Engineer: The target is the heme response regulator HssR from Alicyclobacillaceae.

Target sequence: MTIKALLVEDEENFRQMLQVYLQANGISVIEAENGSQAKEILAQGNFDVIILDIMMPVMDGFAFLEQYTGTIPILVISAKSQTEDKLRGFQFGIDDYLTKPFDLRELVARIQVLVRRSNGNMEMERPMGTFLLDRDTWKLIVQGKEMILTPKEFEILDILFHRPERVFTRDELLIQVWGNEHDGDERVVDTHVKNIREKFRKAHITFSPIETVWGVGYRFGGSEK

Starting minibinder: SDEEEEEIKELIDEIDRLMRKYQMAQMIGDDEKREKYKKLLKKALEKLKEAMERKEREERRSQ

Predicted structure:
Amino acid sequence: MTIKALLVEDEENFRQMLQVYLQANGISVIEAENGSQAKEILAQGNFDVIILDIMMPVMDGFAFLEQYTGTIPILVISAKSQTEDKLRGFQFGIDDYLTKPFDLRELVARIQVLVRRSNGNMEMERPMGTFLLDRDTWKLIVQGKEMILTPKEFEILDILFHRPERVFTRDELLIQVWGNEHDGDERVVDTHVKNIREKFRKAHITFSPIETVWGVGYRFGGSEK
Amino acid sequence: SDEEEEEIKELIDEIDRLMRKYQMAQMIGDDEKREKYKKLLKKALEKLKEAMERKEREERRSQ
């Protein structure tokens, strides 16, 4: 069986060399030079995996991730860890990553794991196929609607979204979001959660972003009420 | 064969080493080394493709 990959990479020589190596290893490659071209190609075909090379300071890779609502697993290739850390908050579409310079055999192995895992993860749908976070602009796109969050609101959602099965206590959220400069009042978390919920309601979003777990704290939501 | 598998294994190791060097040259902006490793990589990748095709033909004949 041949794995079908969409390779998004703007450097022609690197892209072509990856394509040859991947094909030799049973991975059929369609090439895209940028996120816009990748979007056009995805509209016309199906793939088992997307390989996305993110370049600094080029924001094209981020623009693609912001708009991506599909379920195809994404392997991100990154030159810098700072961008990588922010992208880990995008649990929706970032399934694995590789830091340059990387071993080509590791690239192939990770692609194979992602394709197997995608088939096994069909029951756990990407809950946020319509949920995209942009860490550079503090923007959220939900169900095709753009929302602007305060930095604290964004960080709360990012923490919950990254670990959607975990319930976070108010103290945990306070420490992680307010960290070294917080005043120790856990109730500030409740206020920010309230504001996030109100922003979703005003935008007519039917998705409830945050679930209250009585006596414990908060978890990423996913149920319509 | 064992000799074909060893050849493929050695080619893969060489390509991995060359690709890391190519990536490093690209990152530091050394165009001269980038072109050097590009040429070496294209050669090694052609050899790997040919070796893999030979192995596939051999496997089909043994069916």

All structures here are predicted, and the binding outcomes are computed from them rather than measured.

What does the binder replacement p.Asp16Glu do?

Analyst: Asp16, on binder helix 1, forms a salt bridge with target Arg105 and hydrogen-bonds to the Leu104 backbone, but lies near the like-charged Asp103. Predicted affinity is lower with glutamate, so the starting design remains the reference. No reliable pose emerges; perhaps the longer acid fits poorly.

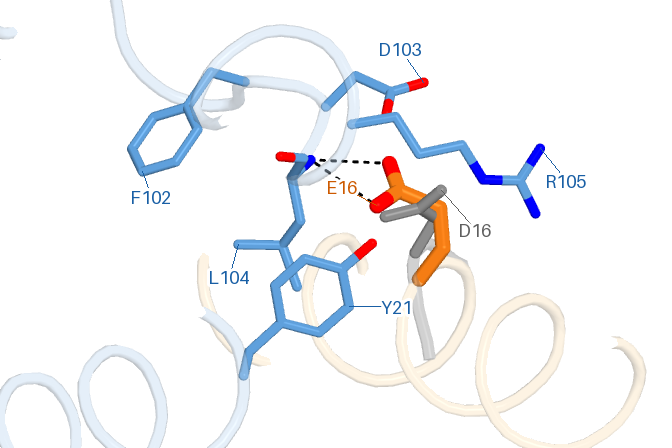
Binder p.Asp16Glu, with the old side chain gray, the new one orange, and target Tyr21, Phe102, Asp103, Leu104 and Arg105 blue. The close-ups each come from a single predicted structure, whose polar contacts are dashed; the text counts only contacts that most of the models share.

Engineer: What about p.Met19Tyr?

Analyst: Binder Met19 rests against target Phe14, Met17 and Leu104. Tyrosine is predicted to strengthen binding and enters the reference. It meets the same residues, and its ring may fill this hydrophobic patch more fully. Binder Leu48 gains target Val20, while binder Tyr22 loses target Glu11 and Met17, and binder Gln23 loses target Phe14.

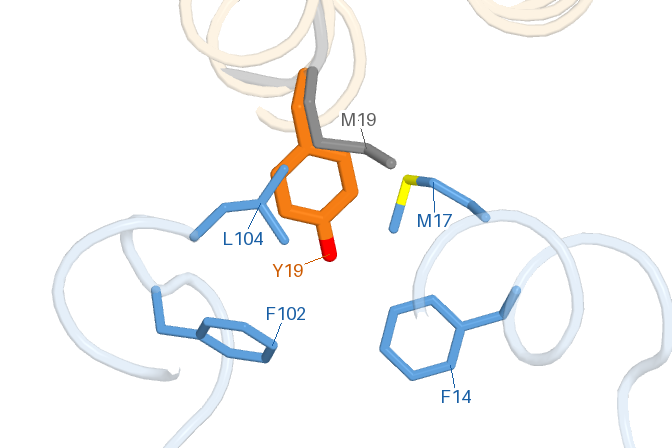
Binder p.Met19Tyr beside target Phe14, Met17, Phe102 and Leu104, with the old binder overlaid on the new pose.

Engineer: And p.Lys42Phe + p.Lys49Ile, on helix 2?

Analyst: Binder Lys42 has no stable partner, and Lys49 only grazes target Val20. The pair is predicted to bind worse and is dropped. Phe42 reaches target Asn13 and Ile49 lies against target Val20, so the added contacts do not explain the decline.

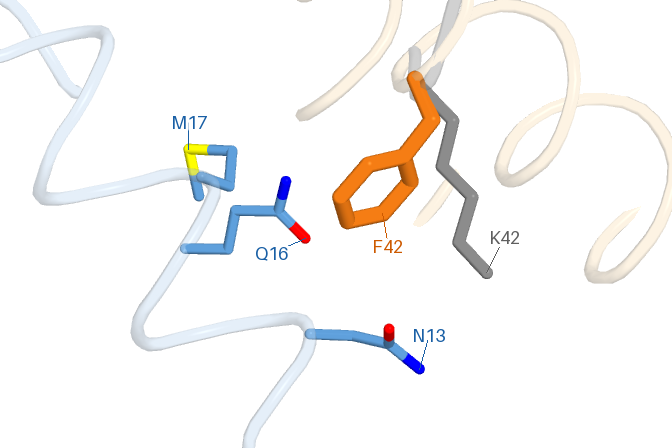
Binder p.Lys42Phe near target Asn13, Gln16 and Met17.

Engineer: How does p.Asp16Val fare?

Analyst: Binder Asp16 now hydrogen-bonds to target Tyr21, still pairing with Arg105 close to Asp103. Predicted affinity is far lower, and aspartate stays. Losing those polar bonds might matter, but without a dependable pose the cause is uncertain.

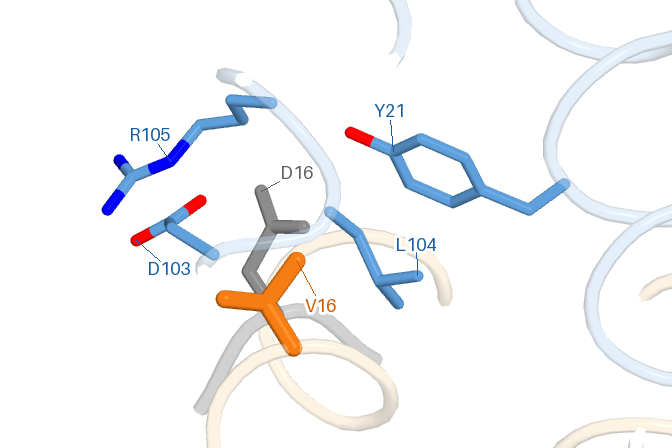
Binder p.Asp16Val with target Tyr21, Asp103, Leu104 and Arg105.

Engineer: What comes of p.Ile15Val + p.Lys42Phe?

Analyst: Binder Ile15 touches target Tyr21, while binder Lys42 remains unengaged. Together the replacements are predicted to improve binding, and both join Tyr19 in the reference. Val15 keeps the Tyr21 contact, and Phe42 lies against target Asn13 and Gln16. The smaller valine may let the helices settle better, though neither replacement can be credited alone.

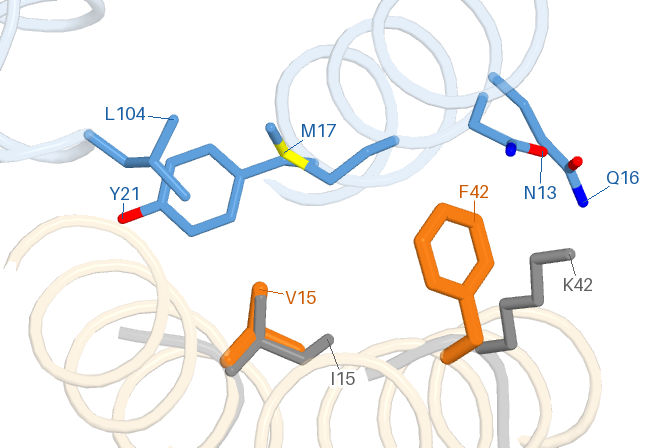
Binder p.Ile15Val + p.Lys42Phe among target Asn13, Gln16, Met17, Tyr21 and Leu104.

Engineer: What happens with p.Tyr19Phe + p.Met27Leu?

Analyst: Binder Tyr19 covers target Phe14, Met17 and Leu104, and binder Met27 meets target Pro101. This round is predicted to weaken binding greatly, so the reference holds. Those contacts persist and Phe19 adds target Phe102, but binder Leu48 loses target Val20. The missing hydroxyl or the branched leucine could be responsible.

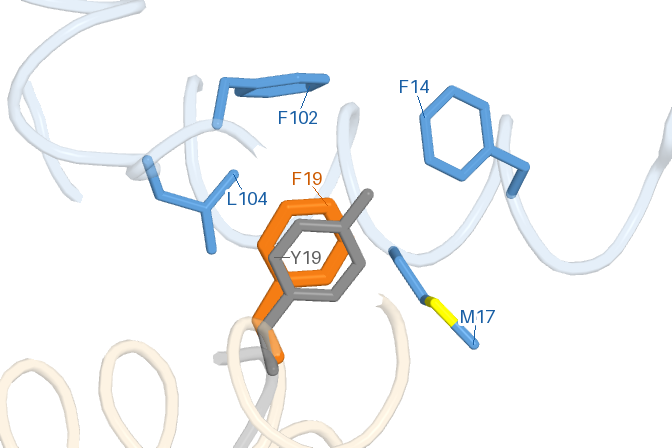
Binder p.Tyr19Phe against target Phe14, Met17, Phe102 and Leu104.

Engineer: And p.Asp13Asn + p.Tyr19Phe?

Analyst: Binder Asp13 has no lasting contact in this reference, and Tyr19 occupies the same hydrophobic patch. The combination is predicted to be very damaging and is discarded. Asn13 finds no partner, and Phe19 again adds target Phe102. Both rounds remove the tyrosine hydroxyl, which suggests it matters, although neither isolates it and no hydrogen bond accounts for the effect.

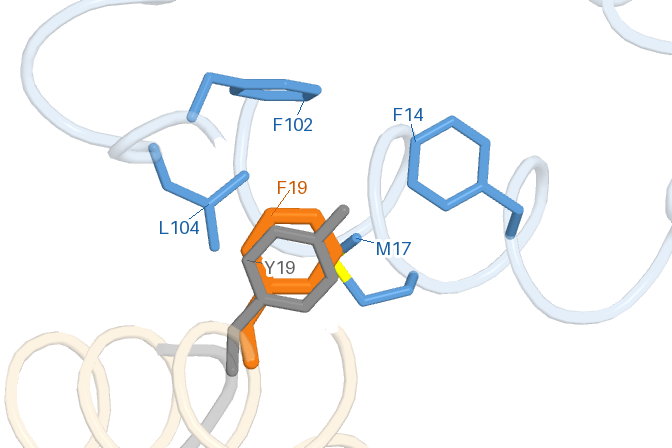
Target Phe14, Met17, Phe102 and Leu104 around binder p.Tyr19Phe.

Engineer: What does p.Asp16Val do in the current reference?

Analyst: Binder Asp16 still bridges to target Arg105 beside Asp103. This time valine is predicted to be tolerated, with about the same affinity, and is not adopted. It contacts target Tyr21 and Arg105, while binder Val15 loses Tyr21. The contrast with the earlier round suggests that its effect depends on binder position 15, position 42 or both.

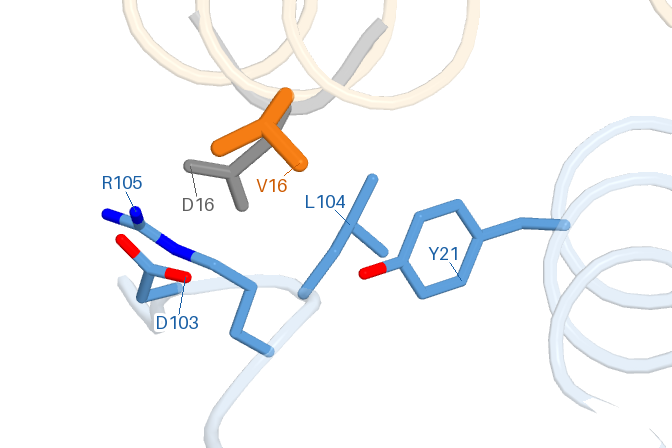
Binder p.Asp16Val facing target Tyr21, Asp103, Leu104 and Arg105.

Engineer: How about p.Asp16Gly + p.Phe42Lys?

Analyst: Binder Asp16 has that salt bridge, and Phe42 contacts target Asn13 and Gln16. The pair is predicted to impair binding, so neither is kept. Gly16 only skims the target, Lys42 has no regular partner, and binder Leu48 loses target Val20. Binder Ile12, Asp13 and Tyr19 gain contacts with target Tyr21, Arg105 and Phe102, respectively. Losing the ring, or glycine's tendency to loosen helices, may outweigh those gains.

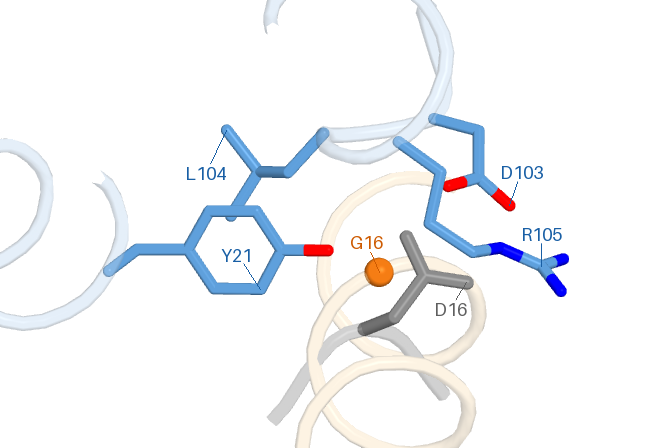
Binder p.Asp16Gly near target Tyr21, Asp103, Leu104 and Arg105.

Engineer: What follows from p.Glu46Ala?

Analyst: Glu46, on binder helix 2, makes no consistent target contact. Predicted affinity is essentially unchanged, and the reference stands. Alanine makes none either, so this position probably contributes little to the interface.

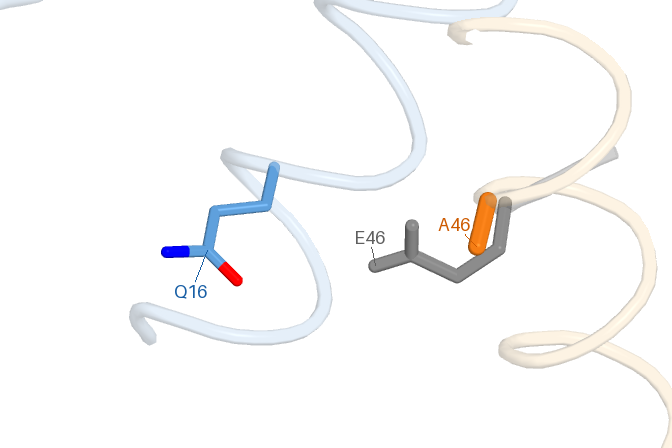
Binder p.Glu46Ala with target Gln16.

Engineer: And p.Ile12Lys?

Analyst: Binder Ile12 sits against Tyr21 and Ala24 on a target helix. The lysine variant is predicted to bind worse, so isoleucine remains. Lysine keeps both contacts and hydrogen-bonds to target Asn25 and the Ala24 backbone, while binder Tyr19 gains target Phe102. The new bonds may not repay the cost of drawing a charge partly out of water.

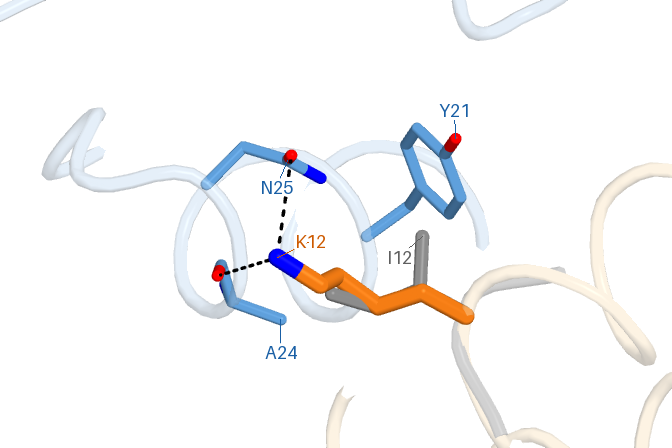
Binder p.Ile12Lys beside target Tyr21, Ala24 and Asn25.

Engineer: What about p.Val15Ser + p.Phe42Met?

Analyst: Binder Val15 meets target Tyr21, and binder Phe42 meets target Asn13 and Gln16. Predicted affinity is much lower, and both replacements are dropped. There is no trustworthy pose to inspect. Polar serine may suit Tyr21 poorly, or flexible methionine may be a poor substitute for a flat ring.

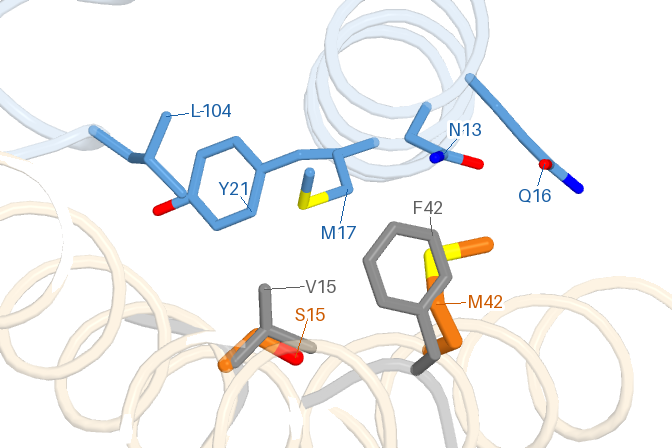
Binder p.Val15Ser + p.Phe42Met with target Asn13, Gln16, Met17, Tyr21 and Leu104.

Engineer: How does p.Arg20Thr compare?

Analyst: Binder Arg20 forms a salt bridge with target Asp103 in the starting design but only brushes it now. Predicted binding stays about level, and arginine is retained. Threonine has no persistent contact, which suggests that this charge pair is dispensable here.

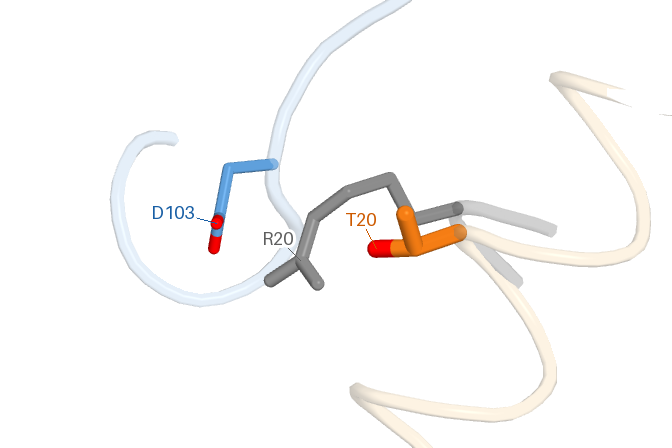
Binder p.Arg20Thr near target Asp103.

Engineer: What does p.Asp16Ala do?

Analyst: Binder Asp16 lies close to both the positive Arg105 and the negative Asp103 of the target. Alanine is predicted to be advantageous and becomes part of the reference. It still touches Arg105, while binder Tyr19 gains target Phe102 and binder Leu41 gains target Met17. Relief of charge repulsion may help, but valine also removes the charge, so alanine's small size and preference for helices probably matter too.

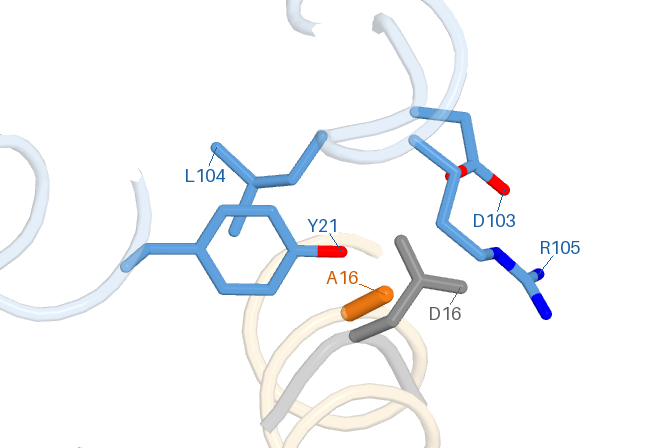
Binder p.Asp16Ala among target Tyr21, Asp103, Leu104 and Arg105.

Engineer: And p.Ala16Val + p.Met52Leu?

Analyst: Binder Ala16 touches target Arg105, and binder Met52 spans target Gln23 and Ala24. These replacements are predicted to weaken binding and are set aside. Val16 adds target Tyr21, but binder Ile12 and Val15 lose it, and binder Tyr19 loses target Phe102. Leu52 keeps only Ala24. Valine may crowd its neighbours, although leucine's shorter reach could also contribute.

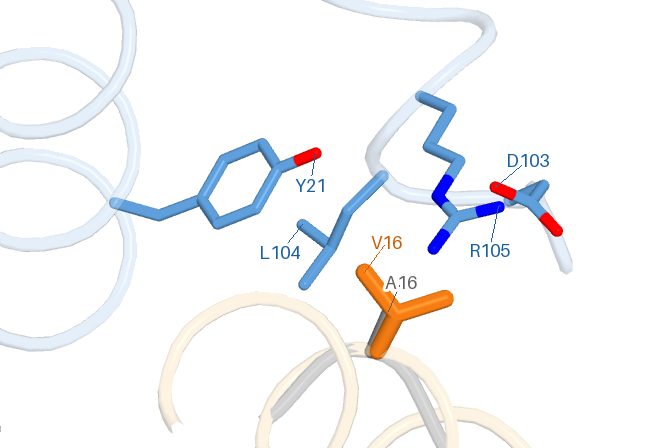
Binder p.Ala16Val beside target Tyr21, Asp103, Leu104 and Arg105, with the old binder overlaid on the new pose.

Engineer: What happens with p.Lys38Arg?

Analyst: Binder Lys38 makes only glancing contact with target Asn13. The replacement is predicted to be neutral and is not carried forward. Arginine finds no firm partner, plausibly because it sits at the rim. Elsewhere, binder Arg20 gains a hydrogen bond to the backbone of target Pro101.

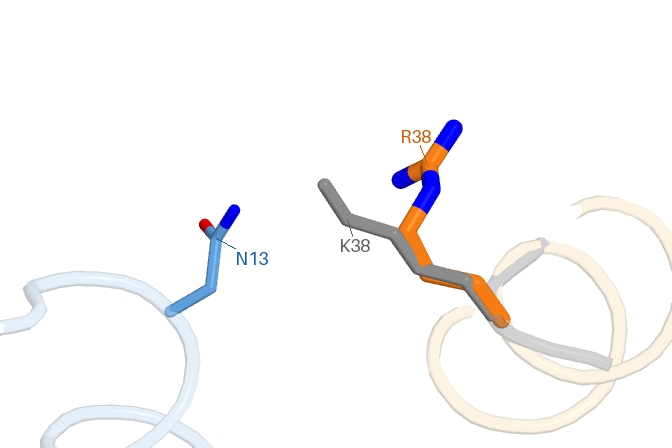
Binder p.Lys38Arg near target Asn13.

Engineer: How about p.Lys55Arg?

Analyst: Lys55, far along binder helix 2, does not engage the target. Predicted affinity hardly moves, leaving the reference as it is. Arginine is likewise unengaged, presumably presenting the same charge to solvent.

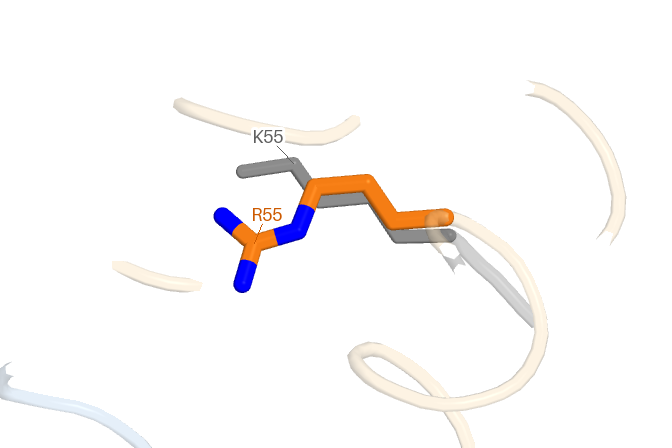
Binder p.Lys55Arg, with no target residue near enough to draw.

Engineer: And p.Leu45Pro?

Analyst: Binder Leu45 nestles against target Met17 and Val20. Proline is predicted to impair binding, so leucine stays. Both contacts survive, binder Val15 gains target Met17, and binder Lys49 gains target Val20. However, binder Asp13 loses the salt bridge it makes with target Arg105 in this reference. Proline lacks the backbone hydrogen that helices use for bonding, so it may distort helix 2 and shift the binder.

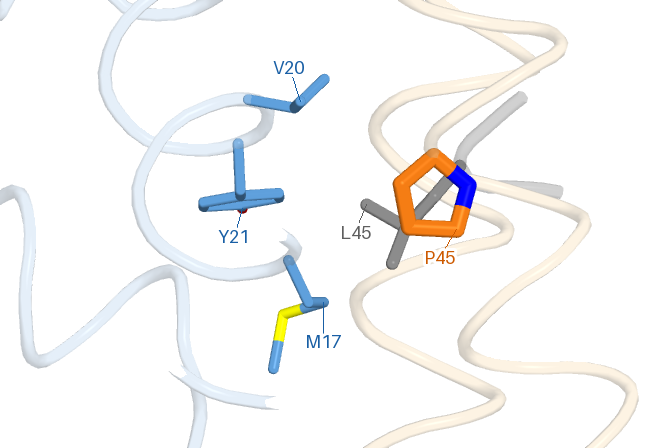
Binder p.Leu45Pro against target Met17, Val20 and Tyr21.

Engineer: Which design comes out best overall?

Analyst: The one carrying p.Ile15Val + p.Asp16Ala + p.Met19Tyr + p.Lys42Phe. It is predicted to bind far better than the starting design, and its interface is modelled with confidence.

Final sequence: SDEEEEEIKELIDEVARLYRKYQMAQMIGDDEKREKYKKLLFKALEKLKEAMERKEREERRSQ

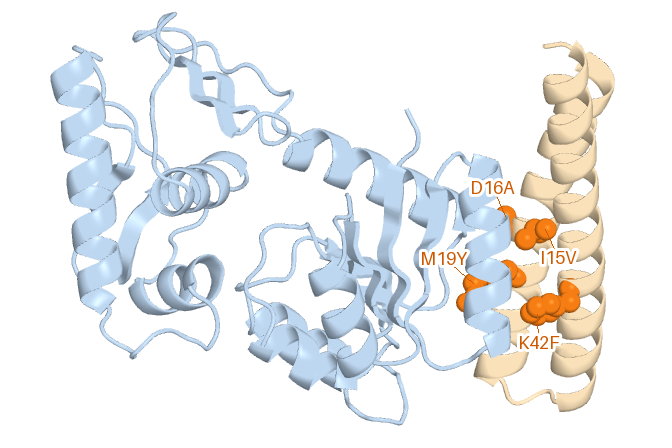
The final complex, with the target pale blue, the binder pale orange and the side chains that differ from the start as orange spheres.

Engineer: What does this target want from a binder?

Analyst: The predictions favor a largely nonpolar face across both helices. On helix 1, they favor tyrosine at 19 against target Phe14, Met17, Phe102 and Leu104, small, uncharged alanine at 16 beside target Arg105, and aliphatic residues at 12 and 15 against target Tyr21. Binder Gln23, Met24 and Met27 cover target Pro101. Polar links run from binder Gln23 to the target Phe102 backbone and from binder Asp13 to target Arg105.

On helix 2, binder Leu41, Leu45, Leu48 and Met52 form a hydrophobic strip along target Met17, Val20 and Ala24. Phenylalanine at 42, by target Asn13, is favored in combination with valine at 15. The individual replacements at binder positions 20, 38, 46 and 55 make little predicted difference.

The predictions argue against acids at binder position 16, lysine at 12 and proline at 45, and valine at 16 is neutral at best. Paired replacements also caution against removing the hydroxyl at 19 or placing serine at 15. Side chains that suit their surroundings appear to count for more than extra contacts do.